The target is a bacterial stress-response A/B barrel domain-containing protein.

Target sequence: MSHHLVQILLPLFDNQHEPLPGELHEQVKAKLTHEFGGVTAYVQAPAEGRWKDAGDETRDEMVMYEAVVDELDPAWWAQYRIVLMSHFQQKDIMVRALPILRL

Starting nanobody (both chains are numbered sequentially): QVQLQESGGGLVQAGESLRLSCAASGGLSKFSLVGWFRQAPGKEREFVASIWKSGKAGYAMDFVKGRFTISRDNSKNTLYLQMNSLKPEDTAVYYCAAFNLGPGYTSPSDLVYWGQGTQVTVSS

Computed backbone of the complex, before any changes:
């Protein structure tokens, strides 16, 4: 059975530089805890998102969420990414899975 | 059970306007958040706009700000996207979506309800 560390990078601010409602981040923590038994959040300023070309607007304050997933379901994660894009008002959301050994 | 059906797509000239509608049989008001996505050929589906039951709206900033307006009429179970000043880059299939975020929903088909999509084509 393959284990994966899934990482999700989500902004603290909307595209007008206003704080996103804190309940959005609480919902992410609750969902990941419900589905996978736990979540770790790294609230870093700055956890930089640099997926735009050079410019002042490439700097966003972000939270990285990590969950250990026993069996990766790509269809579920594709749909959850869509949910996140809509709720966090982002054209695109970084979600990635790294294979791990769980000791 | 919710079914979403888009309408209002078509072929338009650059600079023109188009209004998309999405009828939600089974009711729109049960969803706190509903929205529009689009998918151009060869690209991934991308977020366009969403609107809460309260009427608060959010937009993907760079390509829709100031040109598109999302609205919802819960009494008519209909979601709208007004698209002004259309550009060839806006050519895509547009999908409406409703989100199911309750703790009992674990299947991919239970997270997001999608419409069939409506084609928008903007010629120069």
């Amino acid at each position: 059975m393959s284990h994966h560390l899934v990482q999700i990078l989500l902004p603290l601010f909307d595209n007008q530089h206003e704080p996103l409602p804190g309940e959005l981040h609480e919902q992410v923590k609750a969902k990941l805890t419900h589905e996978f038994g736990g979540v770790t959040a790294y609230v870093q300023a700055p956890a930089e998102g640099r997926w735009k070309d050079a410019g002042d607007e490439t700097r966003d304050e972000m939270v990285m969420y990590e969950a250990v997933v026993d069996e990766l379901d790509p269809a579920w994660w594709a749909q959850y990414r869509i949910v996140l894009m809509s709720h966090f008002q982002q054209k695109d959301i970084m979600v990635r899975a790294l294979p791990i050994l769980r000791l | 059970q919710v079914q979403l059906q888009e309408s209002g797509g078509g072929l338009v000239q650059a600079g023109e306007s188009l209004r998309l509608s999405c009828a939600a049989s089974g009711g729109l008001s049960k969803f706190s958040l509903v929205g529009w996505f689009r998918q151009a050929p060869g690209k991934e589906r991308e977020f366009v706009a969403s609107i809460w039951k309260s009427g608060k709206a959010g937009y993907a900033m760079d390509f829709v700000k100031g040109r598109f307006t999302i609205s919802r009429d819960n009494s008519k179970n209909t979601l709208y996207l007004q698209m002004n000043s259309l550009k060839p880059e806006d050519t895509a299939v547009y999908y409406c979506a409703a989100f199911n975020l309750g703790p009992g929903y674990t299947s991919p088909s239970d997270l997001v309800y999608w419409g069939q999509g409506t084609q928008v084509t903007v010629s120069s």

All structures here, and all verdicts on whether a swap strengthens, weakens or preserves binding, are computed rather than measured.

What does P108->G do in the nanobody's CDR3 loop?

Prediction: Affinity is expected to rise sharply. The proline rests against target A75 and W76, whereas glycine has no lasting contact of its own. Nearby, the binder's L111 and V112 gain backbone hydrogen bonds to target Q79. A more flexible loop probably settles better along this helix, outweighing the loss of binder E44's salt bridge to R81, F99's contact with H87 and T106's backbone hydrogen bond to W76. This variant becomes the parent sequence, the best design so far and the base for further swaps.

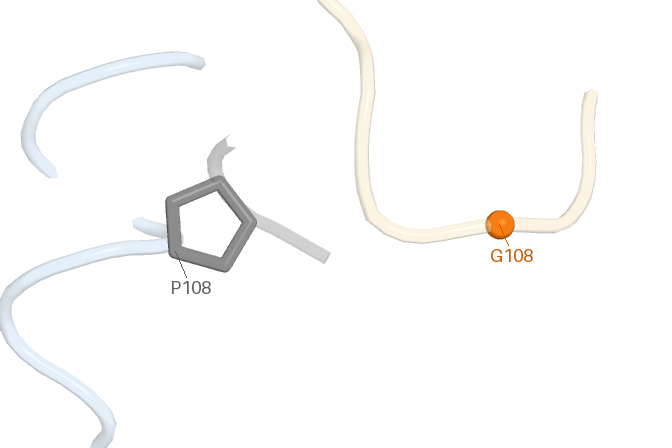
P108->G with the old binder overlaid on the new pose, in the close-up colours of gray for old side chains, orange for new and blue for the target, though here no target residue is near enough to draw. Throughout, dashed lines are the polar contacts of just the one model drawn; some don't hold up in repeat predictions, and the text doesn't count them.

How does the CDR3 pair Y105->Q/D110->Y fare?

Prediction: It ranks far lower than the parent sequence. Binder Y105 lies against target K31, a contact glutamine does not maintain, while position 110 only grazes target Q79 with either side chain. Binder V112 loses its backbone hydrogen bond to Q79, and framework contacts with target M85 and Q16 disappear. Either swap could be responsible.

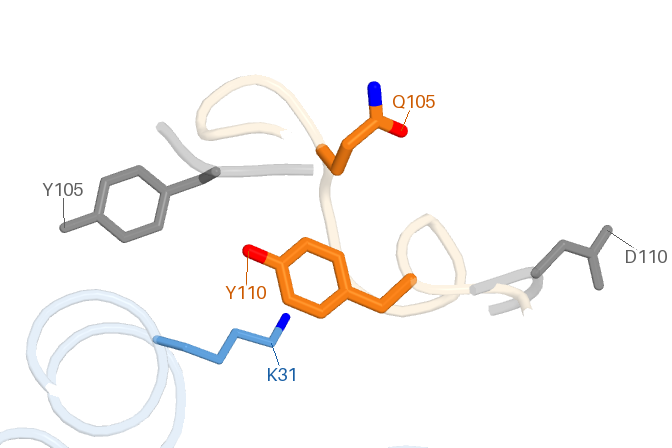
Y105->Q/D110->Y near target K31, with the old binder overlaid on the new pose.

What about Y105->D/V112->I, also in CDR3?

Prediction: This is a much poorer predicted binder. In the parent sequence, V112 touches target I82 and hydrogen-bonds through its backbone to Q79. Isoleucine adds only one carbon, but it arrives with an acid replacing the ring beside target K31. No reliable complex emerges, so the new contacts are unknown.

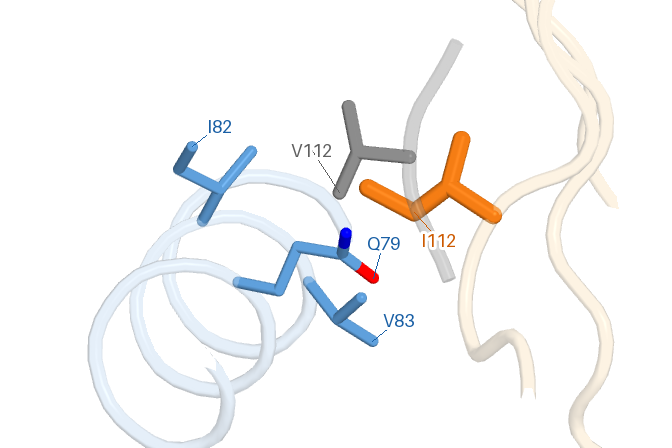
V112->I beside target Q79, I82 and V83.

Does Y105->V/V112->H change the picture?

Prediction: The predicted effect is strongly negative. Valine offers target K31 much less surface than tyrosine does, and histidine brings a polar ring to the spot beside the greasy target I82. Both are plausible costs, but the model cannot place this binder with any certainty.

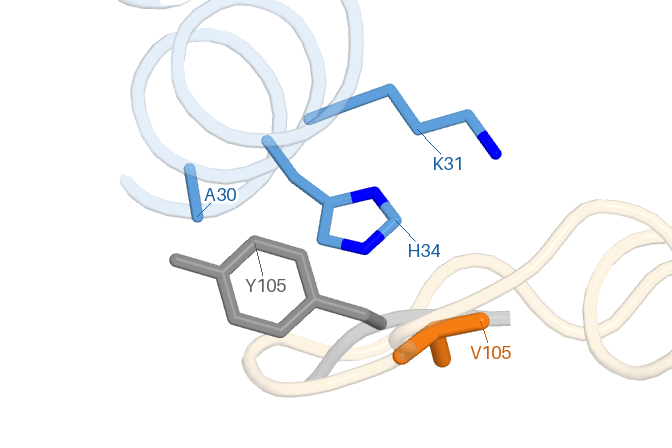
Y105->V with target A30, K31 and H34.

What happens with Y59->L in CDR2?

Prediction: Predicted affinity falls steeply. The tyrosine makes a backbone hydrogen bond with target N15, while leucine sits against target Q89 and K91 in a shifted pose. Binder F99 picks up H87 and L101 picks up L24 and Q27, but F37 leaves M85 and E46 loses its salt bridge to K91. Leucine has the same backbone, so the tyrosine side chain probably matters by helping to set how the nanobody sits.

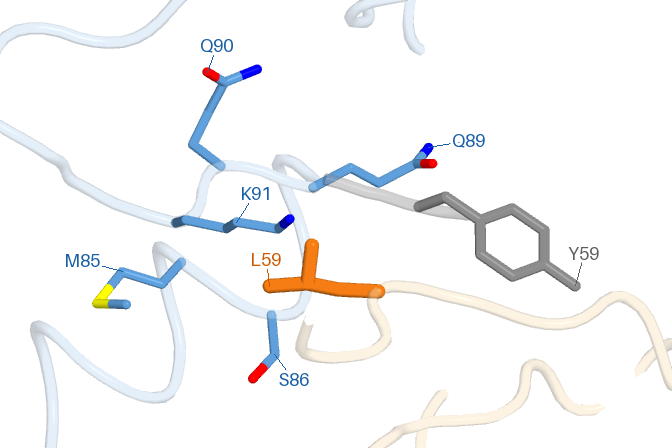
Y59->L among target M85, S86, Q89, Q90 and K91.

How do the charged swaps Y59->K/L111->E, in CDR2 and CDR3, compare?

Prediction: The variant is predicted to bind far more weakly. Binder L111 normally nestles against target W76, Q79 and Y80, a partly aromatic patch where a carboxylate would probably be costly to bury. The tyrosine by target N15 is gone too, and with no trustworthy pose the two effects cannot be separated.

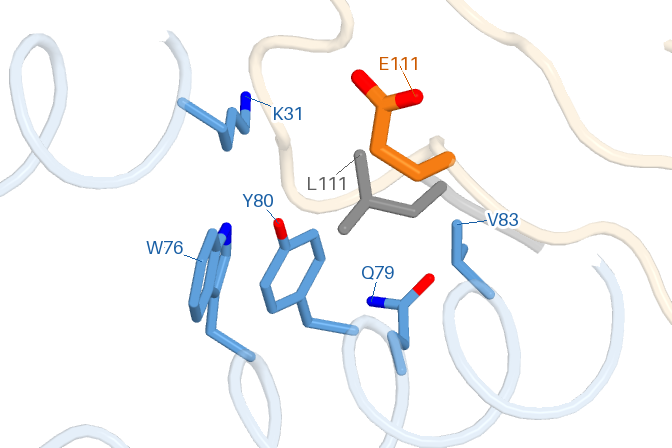
L111->E overlaid on the parent sequence's pose, with target K31, W76, Q79, Y80 and V83.

What comes of F99->Y/L111->Q in CDR3?

Prediction: The pair ranks well below the parent sequence. Binder F99 covers target I82, V83 and S86, whereas tyrosine hydrogen-bonds to S86 and lets go of the other two. Q111 merely brushes Q79, giving up leucine's hold on W76 and Y80. Binder W52 loses H87, and V112 its backbone bond to Q79. New polar links, from binder S50 to Q89 and D110 to K31, seem poor compensation for the lost hydrophobic contact.

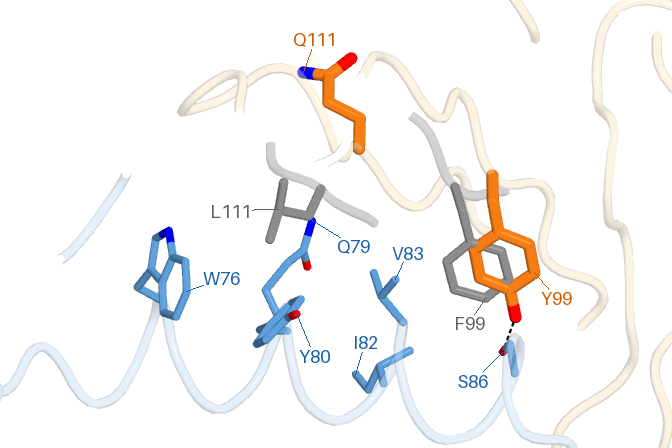
F99->Y/L111->Q against target W76, Q79, Y80, I82, V83 and S86.

What does Y105->I do on its own?

Prediction: It makes a far poorer predicted binder. Isoleucine is hydrophobic but branched, and it lacks the flat face that tyrosine can lay along target K31. No dependable pose is found, which suggests that greasiness alone cannot stand in for the ring.

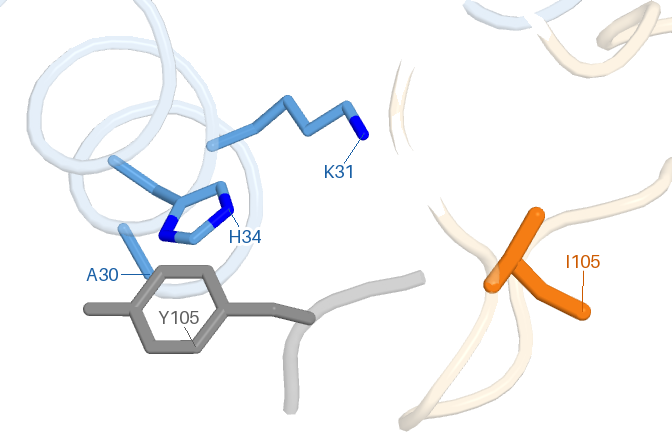
Y105->I overlaid on the parent sequence's pose, near target A30, K31 and H34.

And L33->A/G108->P, spanning CDR1 and CDR3?

Prediction: A large drop in affinity is expected. Alanine trims away most of the binder side chain that meets target S86 and H87, and proline stiffens CDR3 again. The binding mode is left unresolved. The first trial already favors glycine at 108, so alanine's share of the loss is unknown.

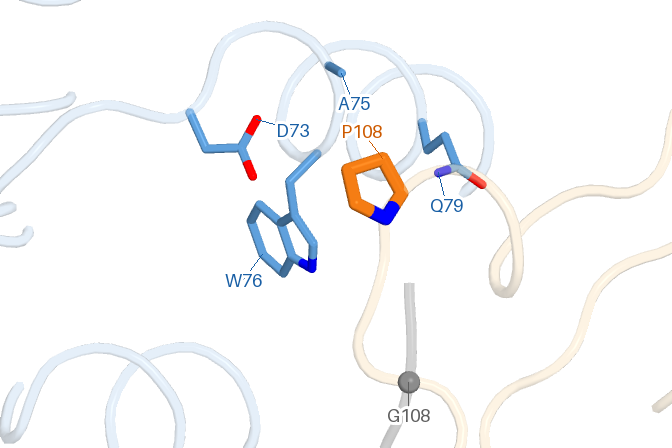
G108->P overlaid on the parent sequence's pose, with target D73, A75, W76 and Q79.

How does Y105->D behave by itself?

Prediction: The computed effect is heavily negative. An acid beside target K31 might look like a natural salt bridge, but aspartate is short and gives up the tyrosine's broad contact. The model finds no convincing arrangement for this variant, so nothing supports such a bridge.

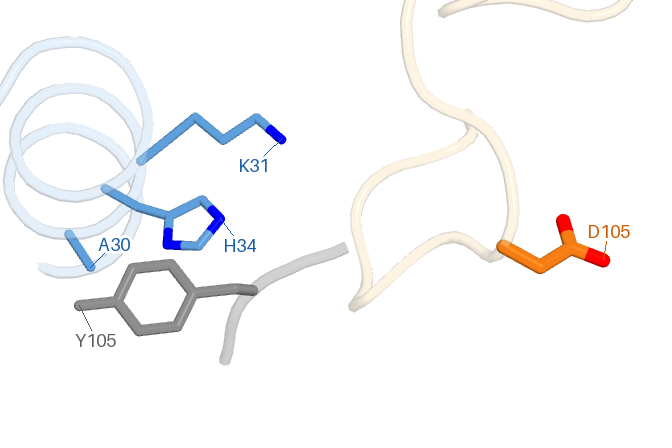
Y105->D overlaid on the parent sequence's pose, beside target A30, K31 and H34.

What is the result of Y105->W/V112->K?

Prediction: Binding is modelled as much weaker. Tryptophan keeps an aromatic face for target K31 but is bulkier, while lysine puts a charge where valine meets target I82. The complex is too uncertain to show whether size, charge or both are at fault.

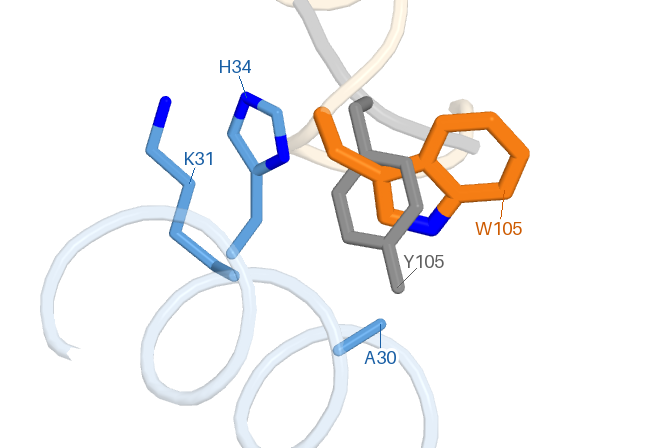
Y105->W alongside target A30, K31 and H34.

Where does Y59->R/F99->L land?

Prediction: It ranks far lower. The binder gives up two aromatic rings at once, one in CDR2 by target N15 and one in CDR3 over I82, V83 and S86. Leucine may cover that helix less fully, and arginine may disturb the seating, but there is no credible pose in which to check either idea.

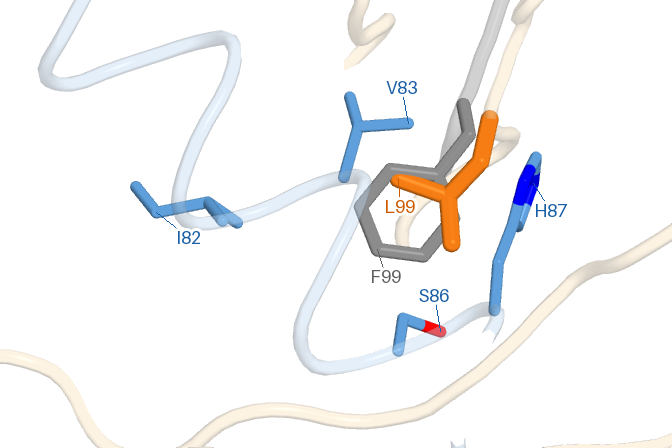
F99->L facing target I82, V83, S86 and H87.

What does L33->Q do in CDR1?

Prediction: Predicted affinity falls. Leucine leans on target S86 and H87. Glutamine stays against S86 and hydrogen-bonds to both its side chain and its backbone, but no longer touches H87. In this setting, the new bonds apparently do not repay the lost contact and the cost of taking an amide out of water.

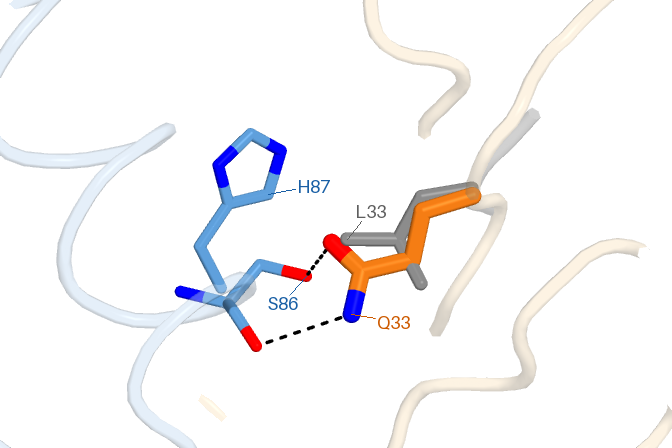
L33->Q next to target S86 and H87.

How does Y105->L fare?

Prediction: This binder is predicted to hold on far more weakly. Like isoleucine, leucine offers target K31 an aliphatic side chain in place of a ring, and it too yields no reliable pose. Hydrophobic character again seems insufficient at this position.

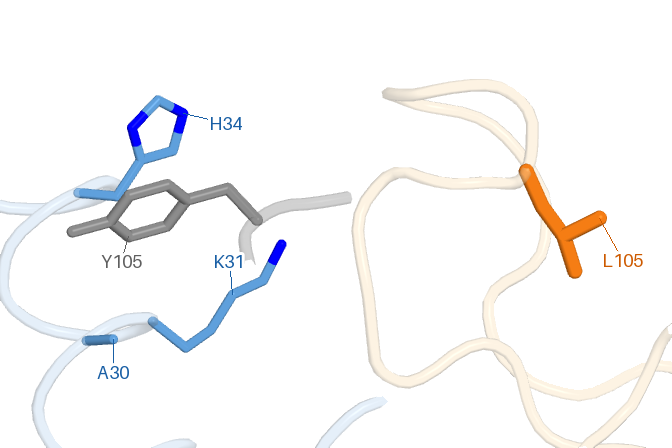
Y105->L overlaid on the parent sequence's pose, with target A30, K31 and H34.

What follows from L33->M/L111->D?

Prediction: The variant is a much poorer predicted binder. Methionine is a mild replacement beside target S86 and H87, whereas aspartate brings a short, charged group to target W76 and Y80. Chemistry makes aspartate the likelier culprit, but neither swap is isolated and the docking is uncertain.

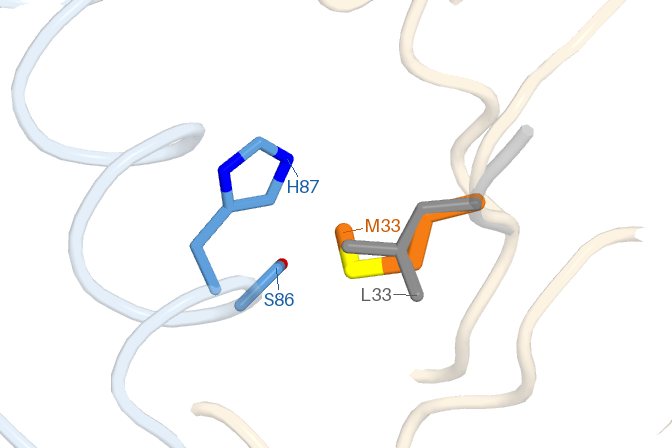
L33->M overlaid on the parent sequence's pose, by target S86 and H87.

What happens when L33->Q/Y105->D are made together?

Prediction: The pair is predicted to bind more tightly, although each swap alone ranks lower. Binder Q33 gives up leucine's contact with target H87 and hydrogen-bonds to S86. D105 trades tyrosine's contact with target K31 for a backbone hydrogen bond to Q27. Elsewhere, binder S50 gains a hydrogen bond to S86, and L101 settles against Q27 and Y80. The swaps may jointly let CDR3 reseat, though the contacts do not explain why each needs the other. Both are carried forward in the new parent sequence.

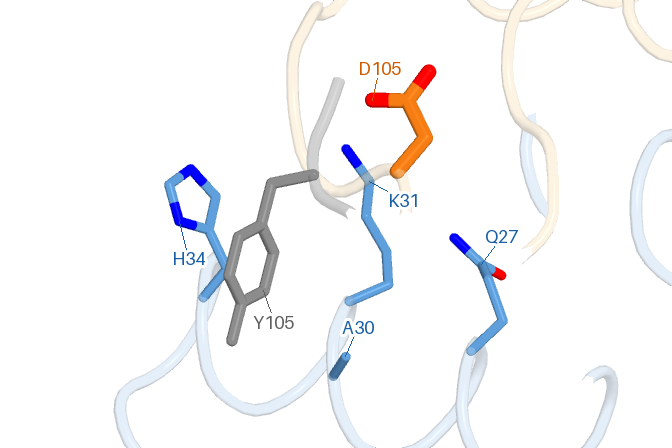
Y105->D with target Q27, A30, K31 and H34.

What does W52->L in CDR2 do to this parent sequence?

Prediction: Computed affinity drops a long way. The tryptophan spans target L24 and H87, and leucine keeps steady contact with neither. Binder Q33 now touches H87, but S50 loses a hydrogen bond to S86, and L101 loses both Y80 and its backbone bond to H87. The large ring appears to support its neighbours as well as making its own contacts.

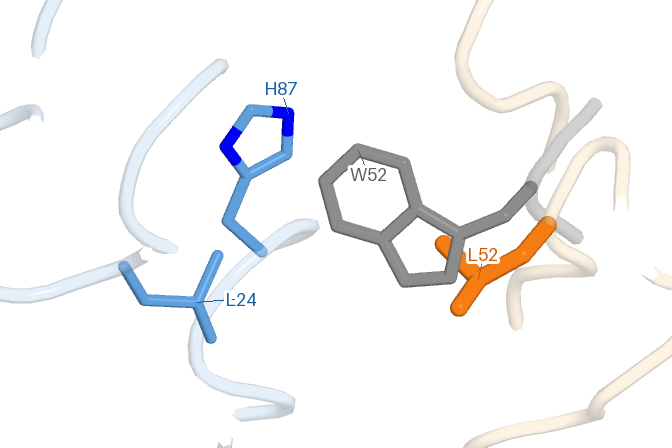
W52->L opposite target L24 and H87.

How does CDR3 respond to T106->Y/L111->Y?

Prediction: The predicted effect is large and negative. Binder T106 fits against target A30 and H34 with a backbone hydrogen bond to K31, while L111 contacts W76, Q79, Y80 and V83. Two tyrosines may overcrowd these sites, but no well-defined pose emerges to confirm it.

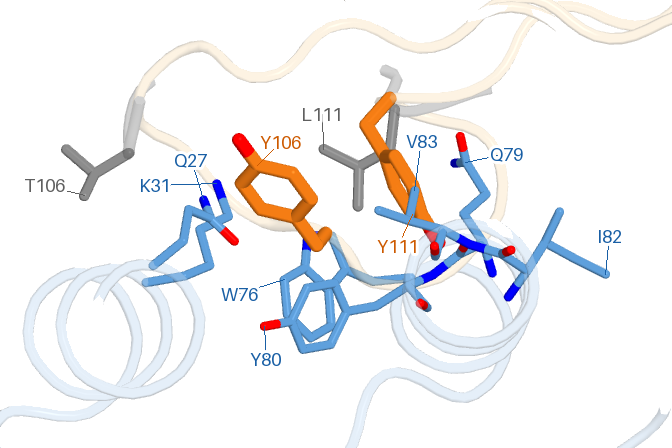
T106->Y/L111->Y overlaid on the parent sequence's pose, with target Q27, K31, W76, Q79, Y80, I82 and V83.

What does F99->Y do alone?

Prediction: It ranks lower than the parent sequence. Tyrosine hydrogen-bonds to target S86 and still touches V83, but loses phenylalanine's contact with I82. Binder L101 gives up Q27 and its backbone bond to H87, and T106 leaves A30. Accommodating the hydroxyl probably nudges the loop away from a better fit.

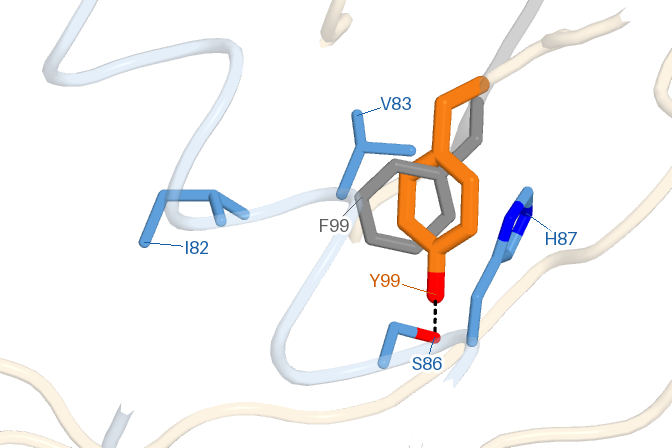
F99->Y over target I82, V83, S86 and H87.

The best design overall carries L33->Q/Y105->D/P108->G. It has a confidently modelled interface and is predicted to bind far more tightly than the starting nanobody.

Final sequence: QVQLQESGGGLVQAGESLRLSCAASGGLSKFSQVGWFRQAPGKEREFVASIWKSGKAGYAMDFVKGRFTISRDNSKNTLYLQMNSLKPEDTAVYYCAAFNLGPGDTSGSDLVYWGQGTQVTVSS

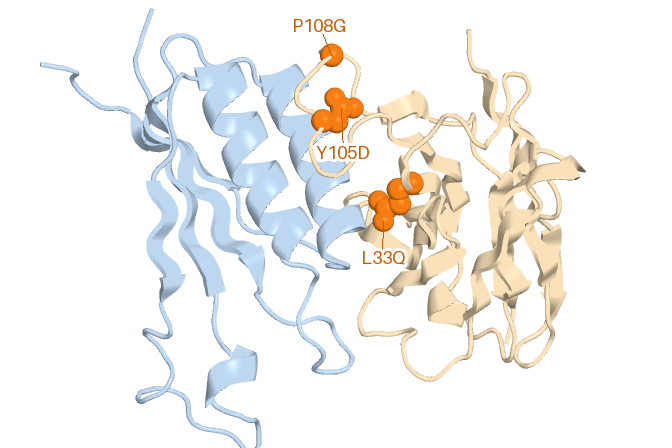
The whole final complex, with the target in pale blue, the binder in pale orange and the side chains that differ from the start as orange spheres.

The predictions favor a binder that covers the target's W76 to H87 helix with hydrophobic side chains. That means phenylalanine at binder position 99 against I82, V83 and S86, and tryptophan at 52 across L24 and H87. Leucine at 111 and valine at 112 fit around target Q79, and threonine at 106 sits by A30 and H34, though these three were only replaced in paired swaps. Tyrosine at 59 appears to steady the pose near target N15. The untested framework residues F37, F47 and W114 extend the hydrophobic cover, while E46 and D62 form salt bridges with target K91.

The models also prefer flexible glycine to proline at binder position 108, along with backbone hydrogen bonds from CDR3 to target Q27, K31 and Q79. Glutamine at 33 and aspartate at 105 are favored only as a pair; otherwise leucine and tyrosine rank higher there. The changes to avoid are shrinking the aromatic residues at 52 and 59, adding a hydroxyl at 99 and, less certainly, putting charge or extra bulk at 111 and 112. A new hydrogen bond is not by itself a sign of better predicted binding, especially when it costs hydrophobic contact with this helix.